# Mutating a nanobody against a Streptomyces monooxygenase

The surface covered by this nanobody combines a helical stretch with neighboring beta strands, and it mixes aromatic, small aliphatic and polar side chains. It belongs to our target, an antibiotic biosynthesis monooxygenase from Streptomyces.

Target sequence: MYALHALVRIAPESRAAFVEAASACVARTRDEPGCLDYSCTEDISEPGLFHFVEFWQDVDAFNSHTASPHYTAFTAALADETRIRRAGRGGATFIEGRVLSAEDRAELGLGGKPAAKS

Starting nanobody: QVQLVESGGGLVQAGGSLRLSCTASGRTGRILNMAWFRQAPGKEREFLATVSWNGDTAYYMDSVKGRFTISRDKGKNTVYLQMDSLKPEDTAVYYCTAHSYPDLFRFYWGQGTQVTVSS

This is the structural model for those sequences.
């Protein structure tokens, strides 16, 4: 499983255009077979800062996403600063990992009650 | 810093062919996509085609599908655009762009290469 957290800062005058383009991308991305979760949220403490939180089954699913028509349309819109202006730095972090099983969580004390045993 | 250098543009007669190249150099990181845009005088930039760097997947705009072929050589950080059956309306400056981790949402652009298609 791949997790991706990405940040983009959007100039105030481009916010509406960005939300429209991102919403179209999010809707189509959620239909992809290897997409486990995909969201774009605006930071409550910094208007114009958007977070993409993504979970992909594997790297092949993510790579297929980056070649999709909806991803391509979205990145083409972002590449054209006459349409959508950025305001400052963005970034991205990839994490490869696995979802913990109930057994894993019990061993770490992270939730759920172990079955009572004698 | 990433630098993109396009080459292969020129003057060609309608119905002819050209092959454009674009090589990424410098601190390229993990390239996710490379793409081609074009811009004719007085027009907005137009997306043409993209290729996924690790998935071997290409996408084309309808205006060039069937005439243009995008490909890449991962070992050389190079993307190609094979342009066949060229028309006068394909006359433009052609730009290569790259989209890479960790500067996701940051796009690097080449200086462009001129393609002129005479009738």
């Amino acid at each position: 499983m791949y997790a991706l957290h990405a940040l983009v800062r959007i100039a105030p005058e481009s916010r509406a255009a960005f939300v429209e383009a991102a919403s179209a991308c999010v809707a189509r991305t959620r239909d992809e077979p290897g997409c486990l979760d995909y969201s774009c949220t605006e930071d409550i403490s910094e208007p114009g800062l958007f977070h993409f939180v993504e979970f992909w089954q594997d790297v092949d699913a993510f790579n297929s996403h980056t070649a999709s028509p909806h991803y391509t349309a979205f990145t083409a819109a972002l590449a054209d600063e006459t349409r959508i202006r950025r305001a400052g730095r963005g970034g991205a972090t990839f994490i490869e990992g696995r979802v913990l099983s109930a057994e894993d969580r019990a061993e770490l004390g992270l939730g759920g009650k172990p079955a009572a045993k004698s | 810093q990433v630098q993109l250098v396009e080459s292969g543009g020129g003057l060609v007669q309608a119905g002819g062919s050209l092959r454009l190249s674009c090589t990424a150099s410098g601190r390229t990181g993990r390239i996710l996509n490379m793409a081609w845009f074009r811009q004719a005088p007085g027009k907005e930039r137009e997306f043409l085609a993209t290729v996924s760097w690790n998935g071997d997947t290409a996408y084309y705009m309808d205006s060039v599908k069937g005439r243009f072929t995008i490909s890449r050589d991962k070992g050389k950080n190079t993307v190609y655009l094979q342009m066949d059956s060229l028309k006068p309306e394909d006359t433009a400056v052609y730009y290569c762009t790259a989209h890479s981790y960790p500067d996701l949402f940051r796009f690097y652009w080449g200086q462009g290469t001129q393609v002129t298609v005479s009738s």

All structures and binding effects described here are computed, not measured. Residues are numbered sequentially along each chain, not by an antibody scheme.

Initially, the binder's CDR1 and CDR2 loops and part of its framework lie against the target's helices, while CDR3 also reaches the strands. Each trial mutates the working design, the best design so far, and mutations carry forward only where stated.

## Trial 1: N33R

Binder Asn33, in CDR1, hydrogen bonds to the backbone of target Thr66. Built from the starting design, the N33R variant is predicted to be a far weaker binder. It has no reliable placement on the target. A long, charged arginine plausibly cannot fit where a short amide approaches the helix.

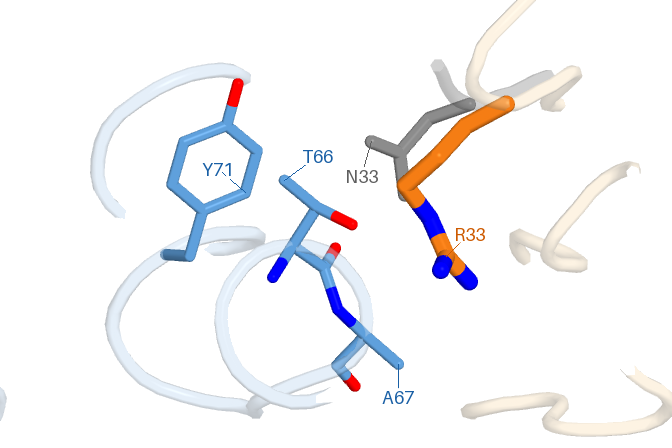
N33R near target Thr66, Ala67 and Tyr71, with the old side chain in gray, the new one in orange and target residues in blue. The close-ups each come from a single predicted structure, whose polar contacts are dashed; the text goes by what most predictions agree on, which may be fewer bonds.

## Trial 2: L104R and F105Y

In CDR3, binder Leu104 touches target Ala92. Binder Phe105 sits among target Ala6, Leu7, Val8, Phe52 and Leu78, and its backbone hydrogen bonds to target Arg86. Together, L104R and F105Y are expected to give a much poorer binder than the working design.

No dependable pose emerges. Burying a tyrosine hydroxyl among nonpolar residues could be costly, but this trial cannot separate the two mutations.

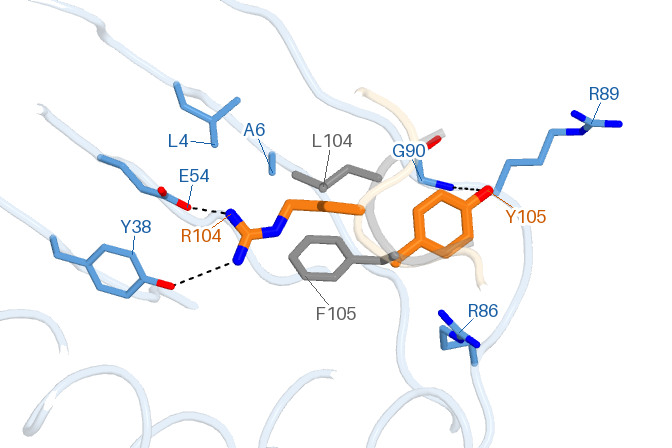
L104R and F105Y with target Leu4, Ala6, Tyr38, Glu54, Arg86, Arg89 and Gly90.

## Trial 3: G55T

Binder Gly55, in CDR2, has no steady contact with the target. Against the working design, G55T wins on predicted binding and is kept.

The threonine rests on target Ala67, and binder Asn54 gains a hydrogen bond to target Asn63. The added side chain probably extends the contact surface and may also steady the loop.

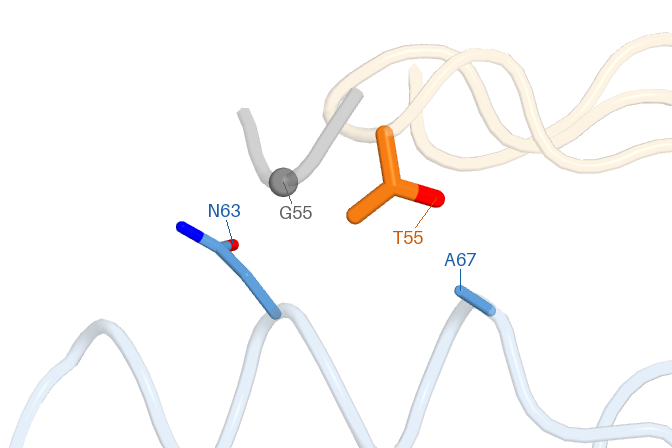
G55T beside target Asn63 and Ala67.

## Trial 4: S52Q and Y101L

Binder Ser52, in CDR2, touches target Ala67, while binder Tyr101, in CDR3, lies against target Phe94. When S52Q and Y101L are modeled together, the complex is stabilized, and both carry forward.

Binder Gln52 contacts target Thr66 and Ala67 and hydrogen bonds to the threonine. Binder Leu101 retains the contact with target Phe94, and binder Arg106 no longer sits near the like charge of target Arg89. Glutamine's longer polar reach may help, though neither mutation can take sole credit.

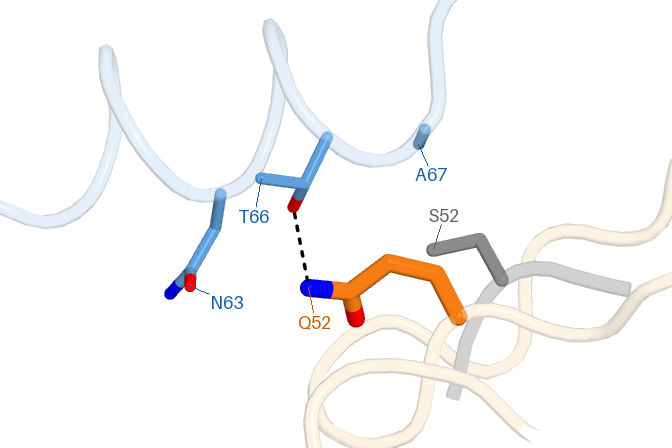
S52Q with target Asn63, Thr66 and Ala67.

## Trial 5: L32F

Binder Leu32, in CDR1, leans on target Phe62. The L32F variant is predicted to bind more weakly than the working design.

The ring reaches target Thr66 as well, and binder Gln52 and Asp103 gain hydrogen bonds to the backbones of target Asn63 and Gly90, respectively. However, binder Thr50 leaves target Thr72, binder Gln52 leaves target Ala67, and binder Asn54 loses its bond to target Asn63. The extra bulk seems to disturb more than it adds.

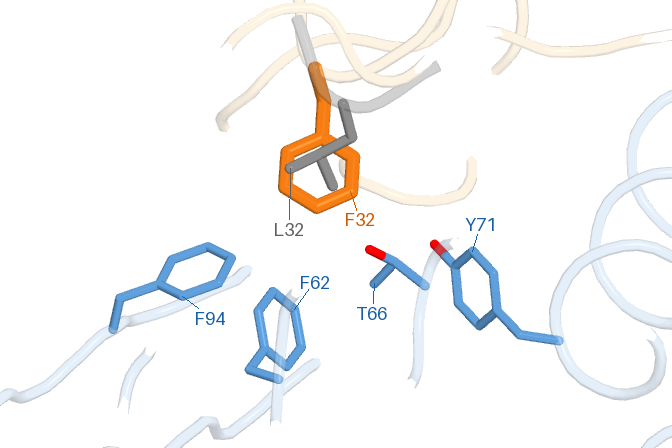
L32F among target Phe62, Thr66, Tyr71 and Phe94.

## Trial 6: F107A

Binder Phe107, in CDR3, covers Thr75, Leu78 and Ala79 on a target helix. F107A is expected to make a far poorer binder than the working design. The variant cannot be placed with confidence, presumably because a methyl group cannot cover the patch that the ring spans.

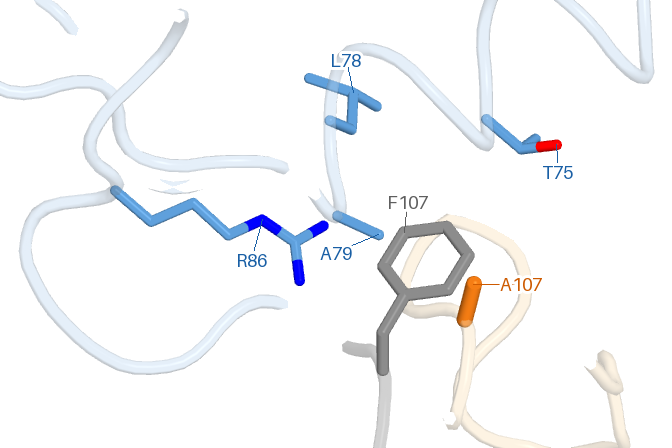
F107A with target Thr75, Leu78, Ala79 and Arg86.

## Trial 7: T57N and D103P

Binder Thr57, in CDR2, touches target Ala67, and binder Asp103, in CDR3, touches target Gly90. Against the working design, T57N with D103P loses heavily on predicted binding.

The bound arrangement is uncertain. Proline may distort CDR3, or asparagine may suit the target's alanine less well than threonine does; either could be responsible.

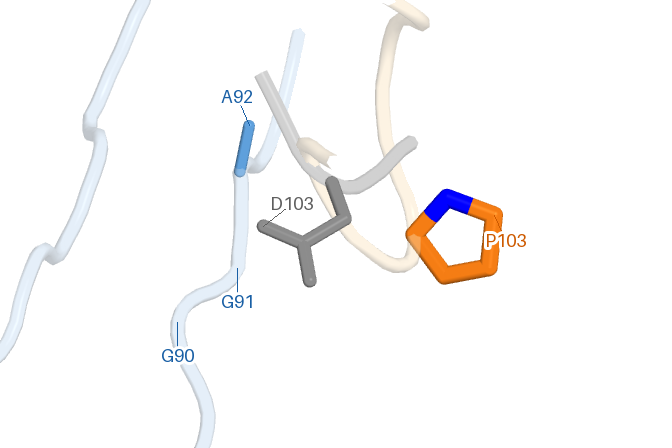
D103P laid onto the earlier design's pose, near target Gly90, Gly91 and Ala92.

## Trial 8: N33D

In the current working design, binder Asn33 only grazes target Thr66 and Tyr71. When N33D is modeled, the complex is strongly destabilized.

The aspartate has no steady target contact, and the nanobody shifts. Binder Asn54 loses its hydrogen bond to target Asn63, and binder His99 loses both its bond to target Tyr71 and its contact with target Thr75. Since size hardly changes, the likely problem is the new charge or the missing amide hydrogen bond donor.

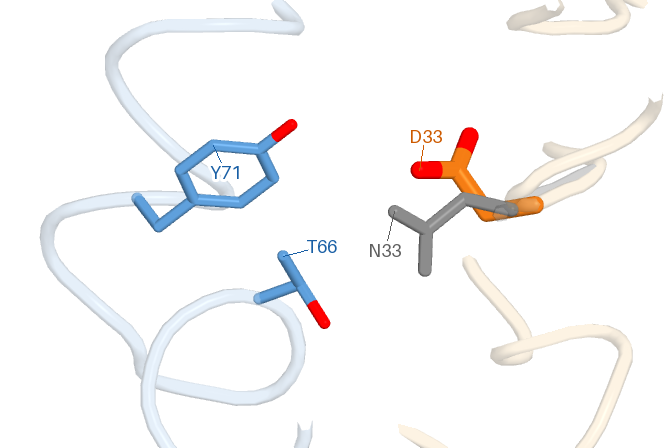
N33D beside target Thr66 and Tyr71.

## Trial 9: Q52L

Binder Gln52 lies against target Thr66 and Ala67, hydrogen bonding to the former. Built from the working design, the Q52L variant is predicted to be much the weaker binder.

No convincing pose results. Leucine cannot form the hydrogen bond, but the earlier serine manages without it, so leucine's branched, nonpolar bulk probably contributes too.

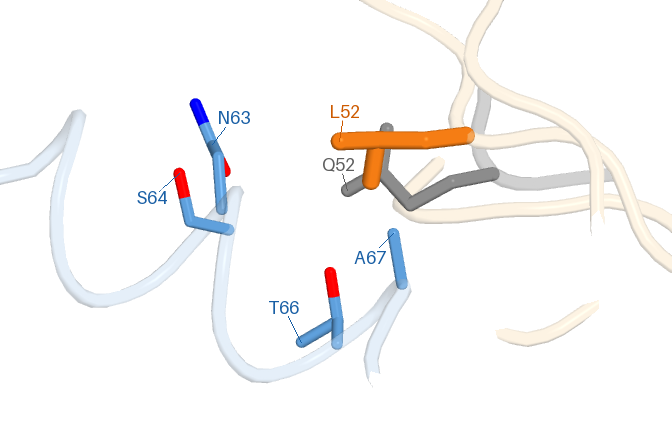
Q52L with target Asn63, Ser64, Thr66 and Ala67.

## Trial 10: D103R and F107Q

Binder Asp103 contacts target Gly90, and binder Phe107 covers target Thr75, Leu78 and Ala79. D103R with F107Q yields a far poorer predicted binder than the working design.

Its position on the target is unresolved. Losing the ring could suffice, as F107A suggests, so the effect of the arginine remains unknown.

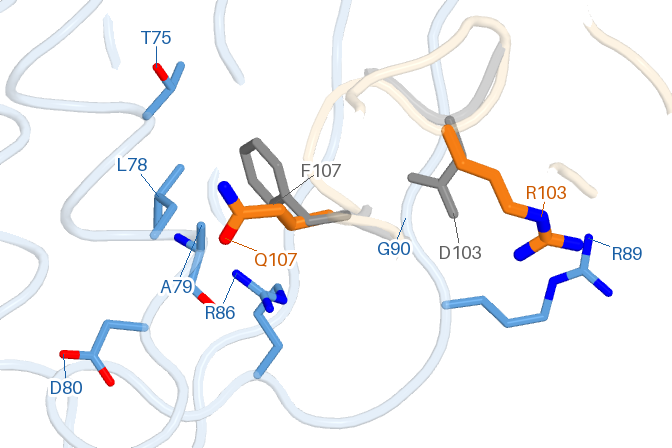
D103R and F107Q laid onto the earlier design's pose, with target Thr75, Leu78, Ala79, Asp80, Arg86, Arg89 and Gly90.

## Trial 11: N33I

This mutation replaces binder Asn33, in light contact with target Thr66 and Tyr71, with a branched hydrocarbon. Against the working design, N33I loses by a wide margin on computed binding.

There is no trustworthy pose. Positive, negative and nonpolar replacements all fare badly, which suggests that this site needs a compact, neutral, polar group.

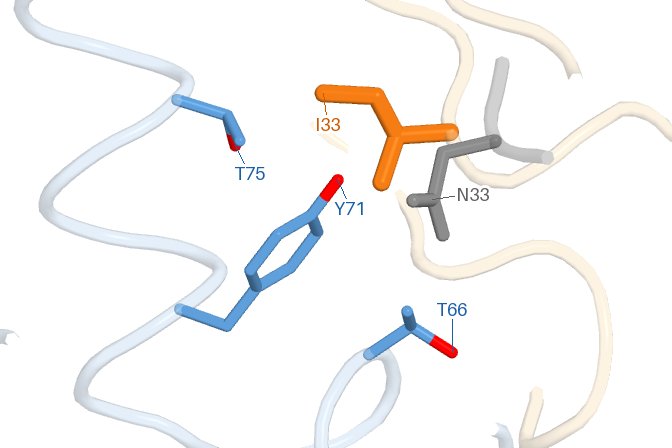
N33I near target Thr66, Tyr71 and Thr75.

## Trial 12: T50V

Binder Thr50, in CDR2, rests against target Thr72, and T50V exchanges its hydroxyl for a methyl. In the model, the complex is greatly destabilized.

The variant lacks a reliable pose. The contacts do not explain so large an effect, since the shape is similar and the hydroxyl shows no hydrogen bond to the target.

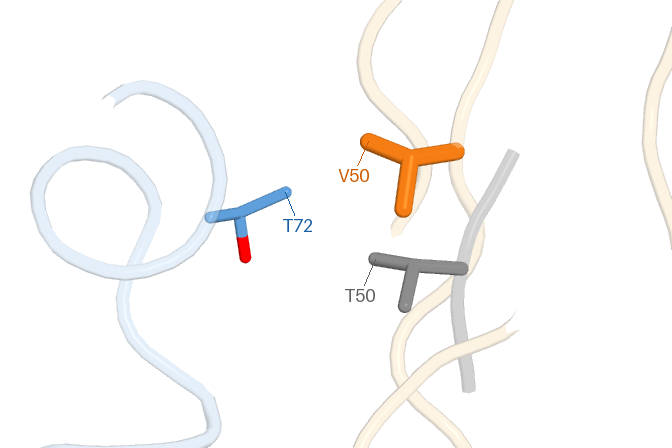
T50V beside target Thr72.

## Trial 13: T50A and F105L

Binder Thr50 touches target Thr72, while binder Phe105 now nestles among target Ala6, Val8, Phe52, Phe74 and Leu78. The variant carrying T50A and F105L is predicted to bind far more weakly than the working design.

It cannot be positioned reliably. Both side chains shrink and may leave gaps, but their shares of the loss are unknown.

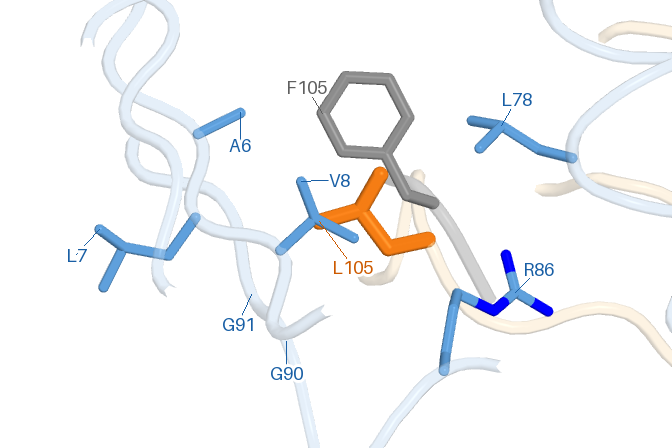
F105L with target Ala6, Leu7, Val8, Leu78, Arg86, Gly90 and Gly91.

## Trial 14: L104R

Binder Leu104 now contacts Leu4 on a target strand. L104R alone is expected to give a better binder than the working design, and it is kept.

The arginine retains target Leu4, adds target Phe62 and forms a salt bridge with target Glu54. Binder Asp103 gains a hydrogen bond to the backbone of target Gly91, while binder Asn54 loses its bond to target Asn63.

Arginine probably suits this site because its hydrocarbon stem packs while its tip pairs with the acid. This points to F105Y as the liability in trial 2, although the working design has changed since then.

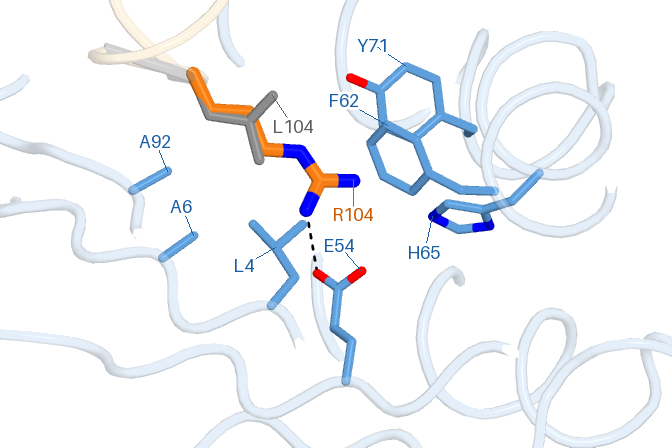
L104R among target Leu4, Ala6, Glu54, Phe62, His65, Tyr71 and Ala92.

## Trial 15: L101K

Binder Leu101 lies against target Phe94. Compared with the working design, L101K loses badly on predicted binding, and no clear pose is found. Tyrosine and leucine are both accommodated here, so the target's ring seems to prefer a broad, uncharged partner to a flexible, charged one.

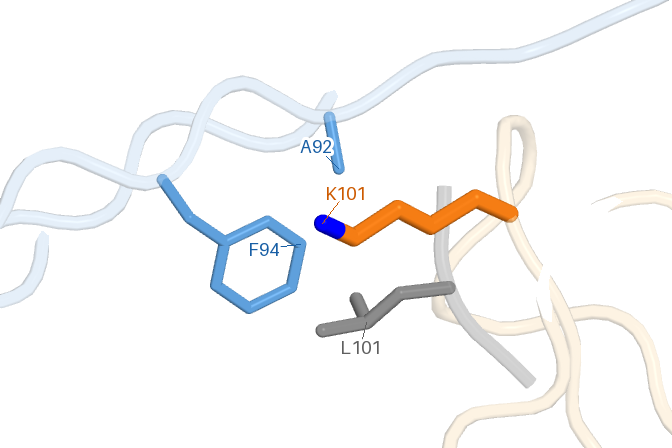
L101K near target Ala92 and Phe94.

## Trial 16: H99L

Binder His99, in CDR3, touches target Tyr71 and Thr75 and hydrogen bonds to the tyrosine. When H99L is modeled, the complex is severely destabilized and its geometry becomes uncertain. Leucine offers neither a flat ring nor a hydrogen bonding group, and either loss could matter.

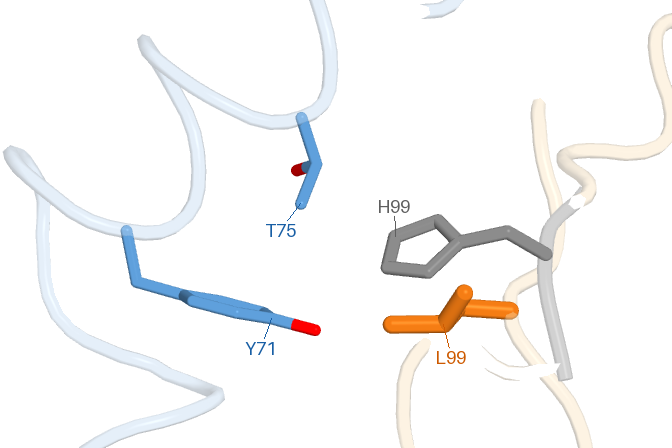
H99L beside target Tyr71 and Thr75.

## Trial 17: F107R

Binder Phe107 spans target Thr75, Leu78 and Ala79. Built from the working design, the F107R variant is a far weaker predicted binder, with no credible placement. Arginine is large, so size alone appears insufficient: together with the alanine and glutamine variants, it suggests a need for nonpolar bulk.

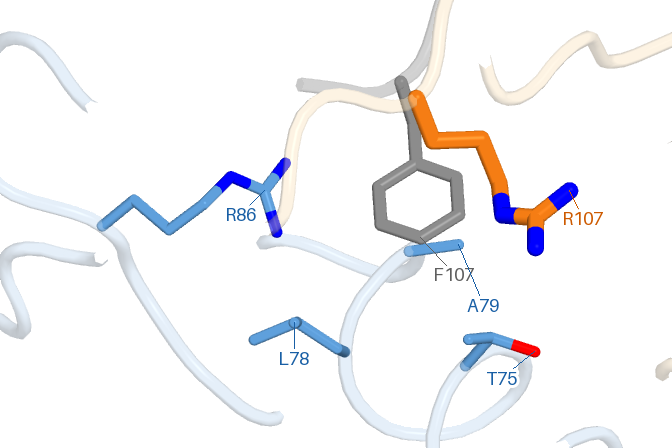
F107R laid onto the earlier design's pose, with target Thr75, Leu78, Ala79 and Arg86.

## The design with S52Q, G55T, Y101L and L104R

The best design overall comes from trial 14. It is predicted to bind far better than the starting nanobody, and its interface is modeled with confidence.

Final sequence: QVQLVESGGGLVQAGGSLRLSCTASGRTGRILNMAWFRQAPGKEREFLATVQWNTDTAYYMDSVKGRFTISRDKGKNTVYLQMDSLKPEDTAVYYCTAHSLPDRFRFYWGQGTQVTVSS

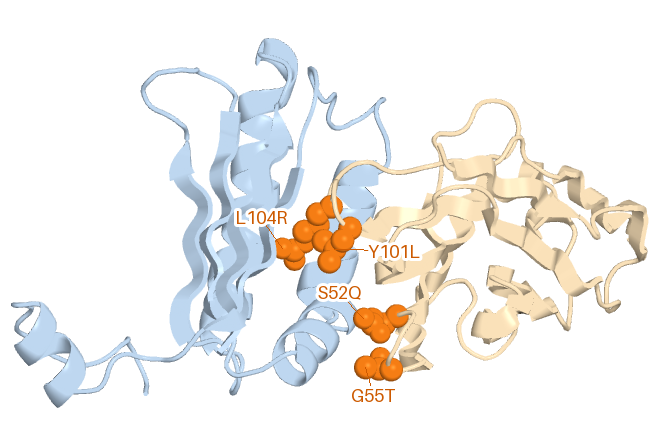
The whole final complex, with the target in pale blue, the binder in pale orange and the side chains that differ from the start as orange spheres.

## What this target wants from a binder

In CDR3, the predictions favor nonpolar packing with a well-placed charge. Binder Phe107 covers target Thr75, Leu78 and Ala79, binder Leu101 meets target Phe94, and binder Arg104 pairs with target Glu54. Binder Phe105 sits among target Val8, Phe52, Phe74 and Leu78 and appears worth keeping, although it is never mutated alone.

Along the target's helices, the predictions favor mostly neutral polar side chains: binder Asn33 and Gln52 at target Thr66, binder His99 at target Tyr71, binder Thr50 at target Thr72, and binder Thr55, which ends up against target Asn63. The binder's framework adds packing through Phe37, Phe47 and Trp109, and its Glu44 forms a salt bridge with target Arg83, though no trial tests these.

The predictions argue against charge at binder positions 33, 101 and 107, against trimming Phe107, and against enlarging Leu32 to a ring. They also disfavor aliphatic replacements at binder positions 33, 50, 52 and 99, even when the new side chain is close in size to the old.